Minibinder designs against a Thermodesulfobacterium DUF721 domain-containing protein

Target sequence: MFSFKEILKELNLPPEVKKSIIALELAQKNWEKVIHPDFFKKTKPYSFNHGTLVIEVPNHYYLQILSSQALEILERLESFAPSDLKPLFKNLKFIINPSLEKET

Starting binder, 72 residues: SEEEEARRLVRLIKREARRLARKARGSKLEEEAESFIRKADWIIRNYREYGIPASTLRQLLNIAKRVYREVQ

Predicted structure:
């Protein structure tokens, strides 16, 4: 009863909105497979709009490291995209949220 | 106004999502509930940018209440 399809059907959302919701969920569900084990616990996908996944990182070190891996991260994300939605993940954007320093 | 109604509905949806998260923890439907909560969260953060009307937010609230009742 709680499937993503049912929410989309009942809400009659525009295709762009449905696509964005699916993309963010895919990133969130598969985050451990997308981000190197050393970094995934203190990072998270924050939002998705117009092909851009916004990722929260705790500091500039994480930003620098993950930015250098951007193509690899995009390739991993796209591997989870349904074929009918490809290309889904086009760009990454990083924002710093210092509160993530405290997460374990 | 429609904006005031939307803001009220966002607050209610957030409350229902927290209630659902607590109820679903450890249940057979935990993963499905988490999936719904992620979708609802995206919608309430982005409704203004995408022109999602208050009527759609009301439908989302009603769905959230129905989902809550279905979790055992």
């Amino acid at each position: 009863m709680f499937s993503f399809k049912e929410i989309l059907k009942e809400l009659n959302l525009p295709p762009e909105v449905k696509k964005s919701i699916i993309a963010l969920e895919l990133a969130q569900k598969n985050w451990e497979k997308v981000i190197h084990p050393d970094f995934f616990k203190k990072t998270k996908p924050y939002s998705f709009n117009h092909g851009t996944l916004v990722i929260e990182v705790p500091n500039h070190y994480y930003l620098q490291i993950l930015s250098s891996q951007a193509l690899e991260i995009l390739e991993r994300l796209e591997s989870f995209a349904p074929s009918d939605l490809k290309p889904l993940f086009k760009n990454l954007k990083f924002i710093i949220n210092p509160s993530l320093e405290k997460e374990t | 106004s429609e904006e005031e109604e939307a803001r009220r509905l966002v607050r209610l949806i957030k409350r229902e999502a927290r209630r659902l998260a607590r109820k679903a923890r450890g249940s057979k439907l935990e993963e499905e509930a988490e999936s719904f909560i992620r979708k609802a969260d995206w919608i309430i953060r982005n409704y203004r940018e995408y022109g999602i009307p208050a009527s759609t937010l009301r439908q989302l609230l009603n769905i959230a209440k129905r989902v809550y009742r279905e979790v055992q």

The site on this DUF721 protein is a largely hydrophobic helical surface that includes Phe4, Ile7, Leu11, Val17, Ile21 and Leu24. Around it lie the target's N-terminal Met1 and Phe2, the acidic Glu10 and Glu25, and a strand running from Tyr46 to Asn49. The starting binder meets it with helices 2 and 3. All structures and binding effects described here come from calculation, not from experiment.

Each design is compared with the parent sequence, meaning the best one so far. Residues belong to the binder unless identified as the target's.

1. L60V gives a large predicted loss of affinity. In the parent sequence, Leu60 on helix 3 rests against target Leu11, and with valine the calculation finds no reliable binding arrangement. The shorter, beta-branched side chain may fall short of that leucine or support the helix less well.

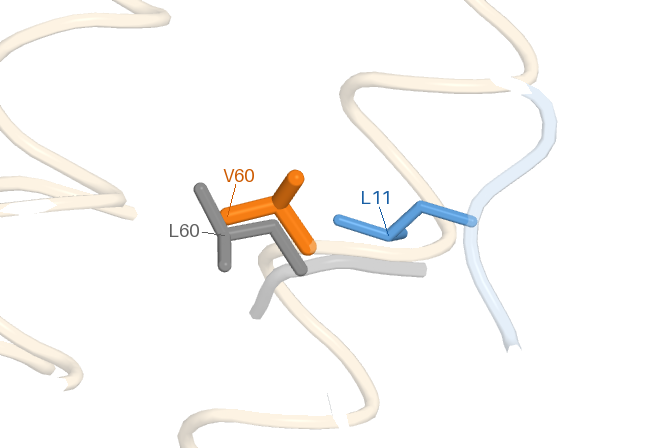
L60V beside target Leu11, with the old side chain in gray, the new one in orange and the target in blue. These views use one predicted model apiece and draw its polar contacts as dashes; the text counts only contacts that most of the models share.

2. With L29P+I43N+E49K+I63V, predicted affinity is lower. The binder shifts on the target: loop residue Pro29 reaches target Phe4, Lys49 meets target Leu24 and the Phe48 backbone, and Val63 trades target Glu10 for Ile7. On helix 2, Asn43 loses the contact isoleucine made with target Ile21, and Ser35 loses its hydrogen bond to target Glu25. A polar residue facing the hydrophobic surface is a plausible cost, but no mutation is isolated.

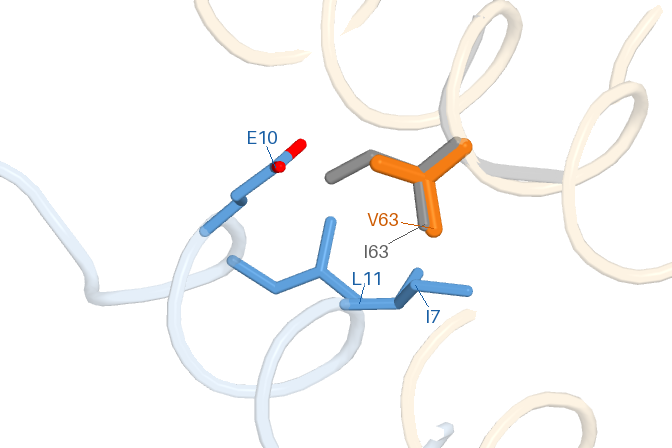
I63V with target Ile7, Glu10 and Leu11, the old binder laid onto the new pose.

3. E32L is strongly disfavored by the calculation. Glu32 on helix 2 lies against target Phe2, whereas the leucine variant cannot be placed with confidence. Leucine would ordinarily suit an aromatic neighbor, so the contacts do not explain this result.

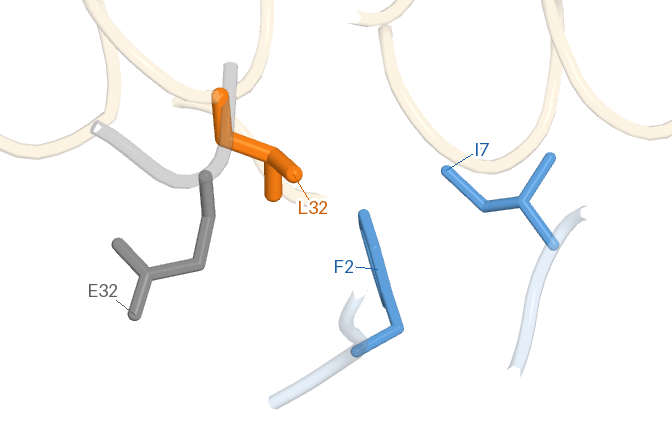
E32L near target Phe2 and Ile7.

4. Predicted affinity is much lower for A33S+R38L+Y50K+I63V, and no dependable complex emerges. On helix 2, the mutations remove Arg38, which forms a salt bridge with target Glu25, and Tyr50, which lies against target Glu16, Val17 and His50 and hydrogen-bonds to target Asn49. Either could matter, though the changes at 33 and 63 cannot be excluded.

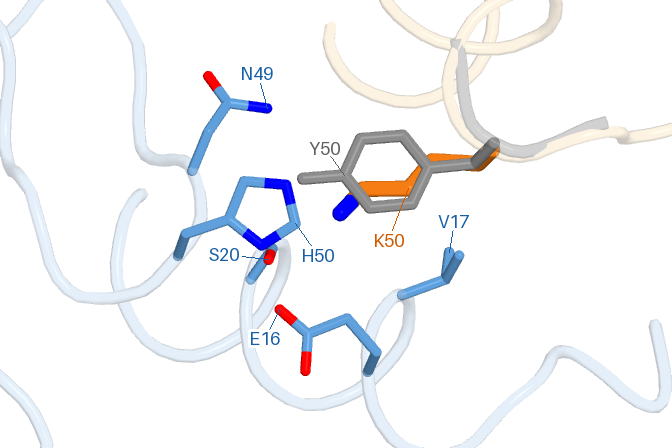
Y50K with target Glu16, Val17, Asn49 and His50, the variant laid onto the earlier design's pose.

5. I43M brings a large predicted loss. Ile43 on helix 2 sits against target Ile21, and with methionine the binder's placement becomes uncertain. Hydrophobicity alone seems insufficient here, and the compact, branched shape of isoleucine may be what fits.

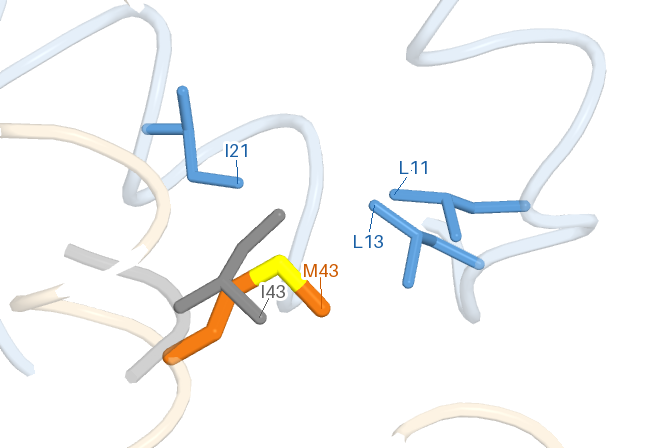
I43M among target Leu11, Leu13 and Ile21.

6. The calculation strongly disfavors W42K. Trp42 on helix 2 covers target Val17, Ser20, Ile21 and Leu24 while hydrogen-bonding to the backbone of target Phe48. The lysine variant has no convincing bound model, probably because a thin, charged chain cannot replace a broad ring between the target's helix and strand.

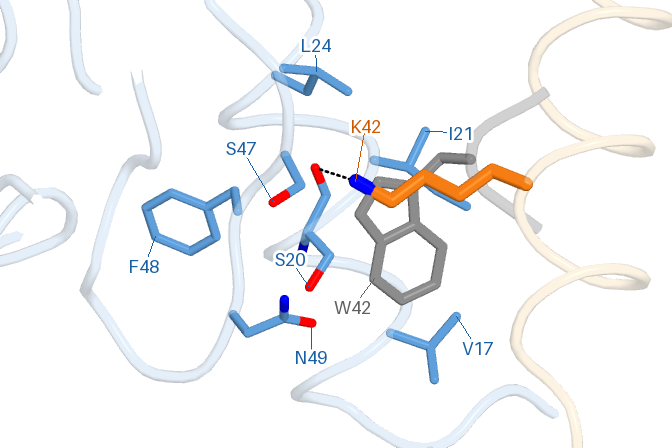
W42K with target Val17, Ser20, Ile21, Leu24 and Phe48.

7. For F36L, predicted affinity is much lower. Phe36 on helix 2 contacts target Ile7, and the variant has no well-defined binding mode. Leucine keeps the position nonpolar, which suggests that the ring's size or flat face matters.

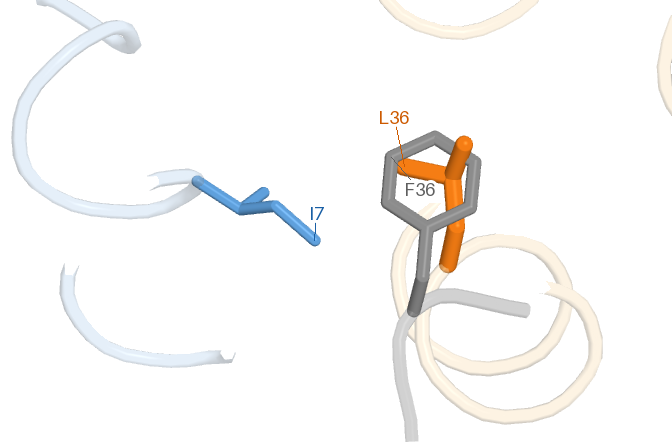
F36L next to target Ile7.

8. K39E+W42Y+T56S+E70A produces a large predicted loss, leaving no trustworthy model of the complex. In the parent sequence, Lys39 on helix 2 pairs with target Glu25, so glutamate there may be repelled. The other mutations alter the ring at 42 and the side chains touching target Leu11 and Met1, and their effects cannot be separated.

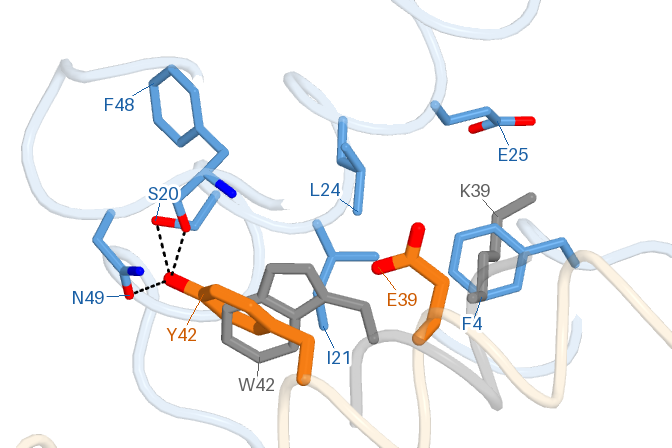
W42Y and K39E with target Phe4, Ile21, Leu24, Glu25 and Phe48.

9. Y50R is heavily disfavored by the calculation. Tyr50 offers an aromatic surface to target Val17 and His50 and a hydrogen bond to target Asn49, but the arginine variant cannot be positioned reliably. Together with design 4, this suggests that a flexible cation is a poor substitute for the ring.

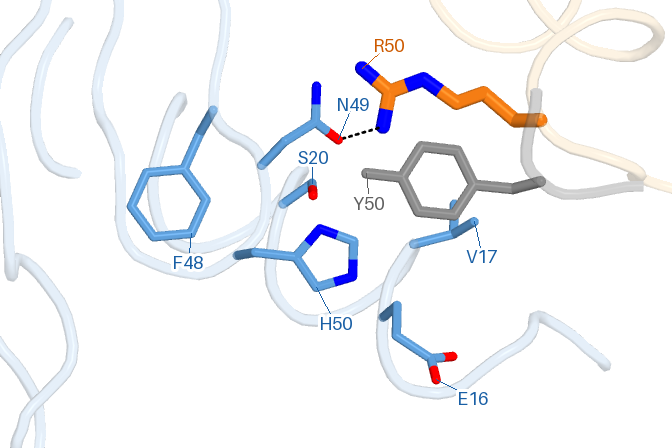
Y50R with target Glu16, Val17, Asn49 and His50.

10. W42Y alone gives a predicted gain. Tyrosine keeps tryptophan's packing and its bond to the target Phe48 backbone, and adds hydrogen bonds to target Ser20 and Asn49. A ring with a hydroxyl appears to suit this hydrophobic patch and its polar rim, so W42Y by itself is unlikely to explain design 8. This becomes the parent sequence.

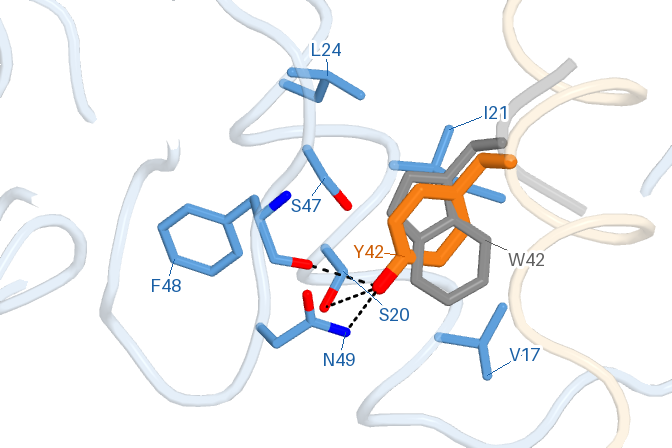
W42Y with target Ser20, Ile21, Leu24, Phe48 and Asn49.

11. With K39M, predicted affinity is much higher. In the parent sequence, Lys39 lies along target Leu8 and Ile21 and forms a salt bridge with target Glu25. Methionine gives up that bridge but nestles among target Phe4, Ile7, Leu8 and Ile21. Filling this nonpolar pocket without burying a charge probably outweighs the ion pair, even though Tyr42 also loses its contact with target Val17 and its hydrogen bond to target Ser20. K39M is carried forward with W42Y.

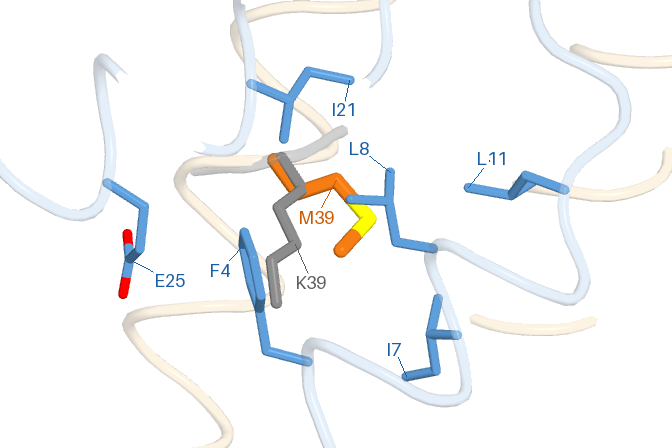
K39M among target Phe4, Ile7, Leu8, Ile21 and Glu25.

12. Q59K leaves predicted affinity about the same. On helix 3, lysine retains glutamine's contact with target Leu11 and its hydrogen bond to the target Glu10 backbone, but drops the one to target Asn12. That bond seems to matter little, or to be offset by added packing on target Val17 elsewhere. The parent sequence keeps Gln59.

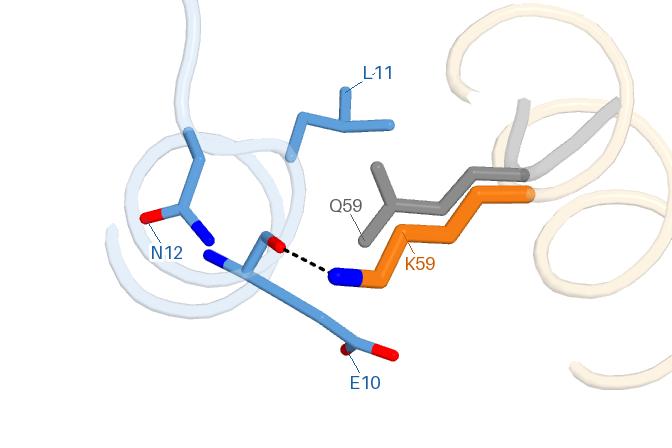
Q59K beside target Glu10, Leu11 and Asn12.

13. R45I is essentially neutral in the calculation. Arg45 on helix 2 touches target Tyr46 and hydrogen-bonds to its backbone, while isoleucine makes no persistent contact. The arginine's interactions therefore look dispensable, but the parent sequence is unchanged.

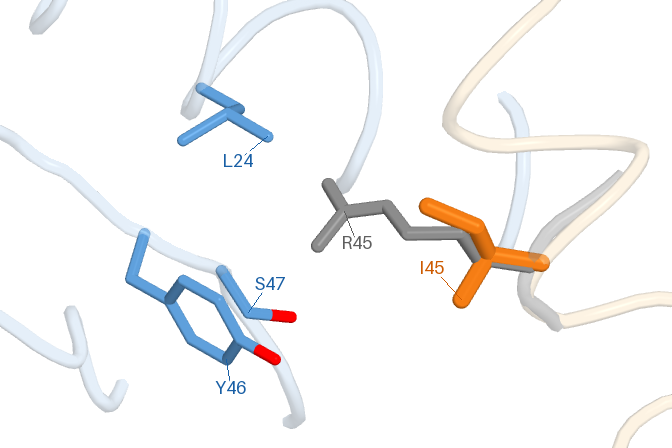
R45I near target Leu24, Tyr46 and Ser47.

14. E34K+Y42W+R45I+Q59K is favored by the calculation. The restored Trp42 reaches target Val17, Ile45 rests on target Tyr46 without arginine's hydrogen bond, and Lys59 keeps only the contact with target Leu11. Position 34 on helix 2 has no lasting target contact before or after. Nearby, Arg38 gains packing against target Glu25 and Lys29, and Asn46 bonds to target Ser47. Since R45I and Q59K are each neutral alone, the gain may come from tryptophan fitting better alongside Met39, from the charge reversal at 34, or from the combination. All four mutations enter the parent sequence.

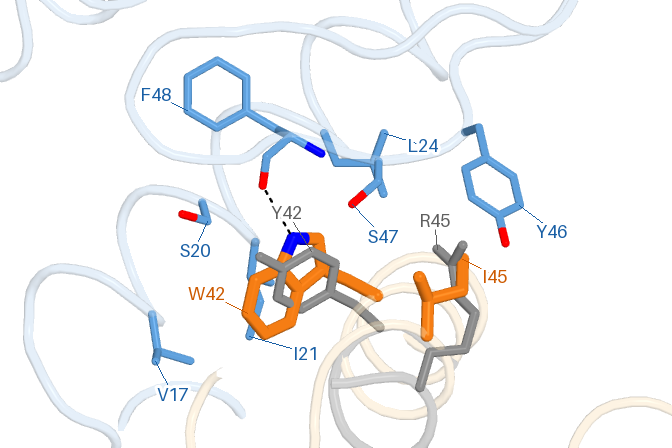
Y42W and R45I with target Val17, Ile21, Leu24, Tyr46 and Phe48.

15. Predicted affinity for K34E+M39K+I45R+E49Y is much lower, and the binder has no credible placement. Three mutations restore starting residues, while E49Y adds a ring where glutamate only grazes target Asn49 and His50. Given design 11, returning a charge to the pocket that Met39 fills is a likely contributor, although it is not tested separately here.

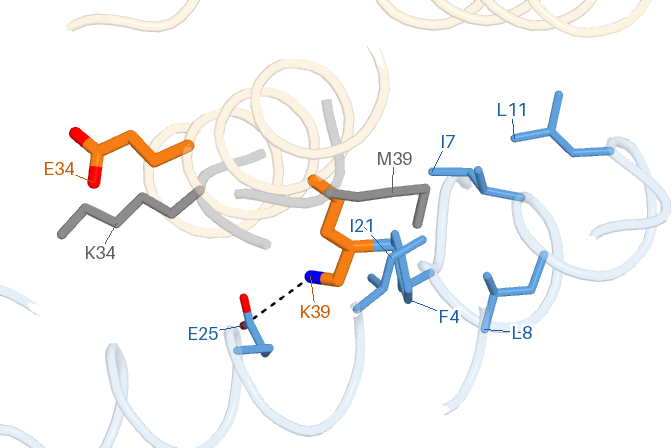
M39K and K34E with target Phe4, Ile7, Leu8, Ile21 and Glu25.

16. E32I+E49L+R66Y+V67A results in a large predicted loss. Glu32 and, on helix 3, Val67 both lie against target Phe2, but Ile32 only brushes it and Ala67 loses contact. Tyr66 gives up arginine's salt bridge with target Glu10, and Leu49 stays at the margin. A looser hold on the target's N-terminal segment is the likely cause, though no single mutation can be blamed.

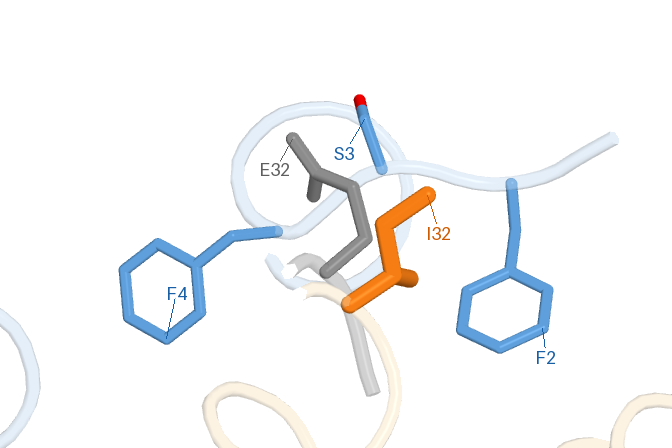
E32I near target Phe2, Ser3 and Phe4.

The best overall is design 14, whose predicted affinity is much higher than the starting binder's and whose interface is modelled with confidence. With position 42 back at tryptophan, it differs from the start by E34K+K39M+R45I+Q59K.

Final sequence: SEEEEARRLVRLIKREARRLARKARGSKLEEEAKSFIRMADWIIINYREYGIPASTLRKLLNIAKRVYREVQ

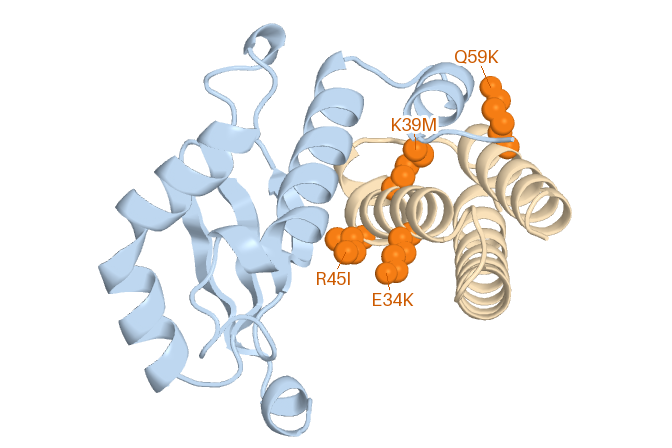
The final complex, with the target in pale blue, the binder in pale orange and the side chains of E34K+K39M+R45I+Q59K as orange spheres.

The predictions favor a binder whose helix 2 fits the target's hydrophobic surface closely. The clearest preference is for methionine at 39, an uncharged, flexible side chain in the pocket of target Phe4, Ile7, Leu8 and Ile21. Position 42 calls for an aromatic ring that can donate a hydrogen bond, with the choice of tryptophan or tyrosine possibly depending on its neighbors. Phe36, Ile43, Tyr50 and, on helix 3, Leu60 are each preferred to the replacements tried.

At the edges, the favored design keeps Glu32 and Val67 against target Phe2 and pairs Arg38 and Arg66 with target Glu25 and Glu10, though of these only Glu32 is tested alone. Positions 45 and 59 tolerate isoleucine and lysine, respectively. The calculations argue against charged side chains at 39, 42 and 50, and against assuming that one hydrophobic residue can stand in for another at 36, 43 or 60.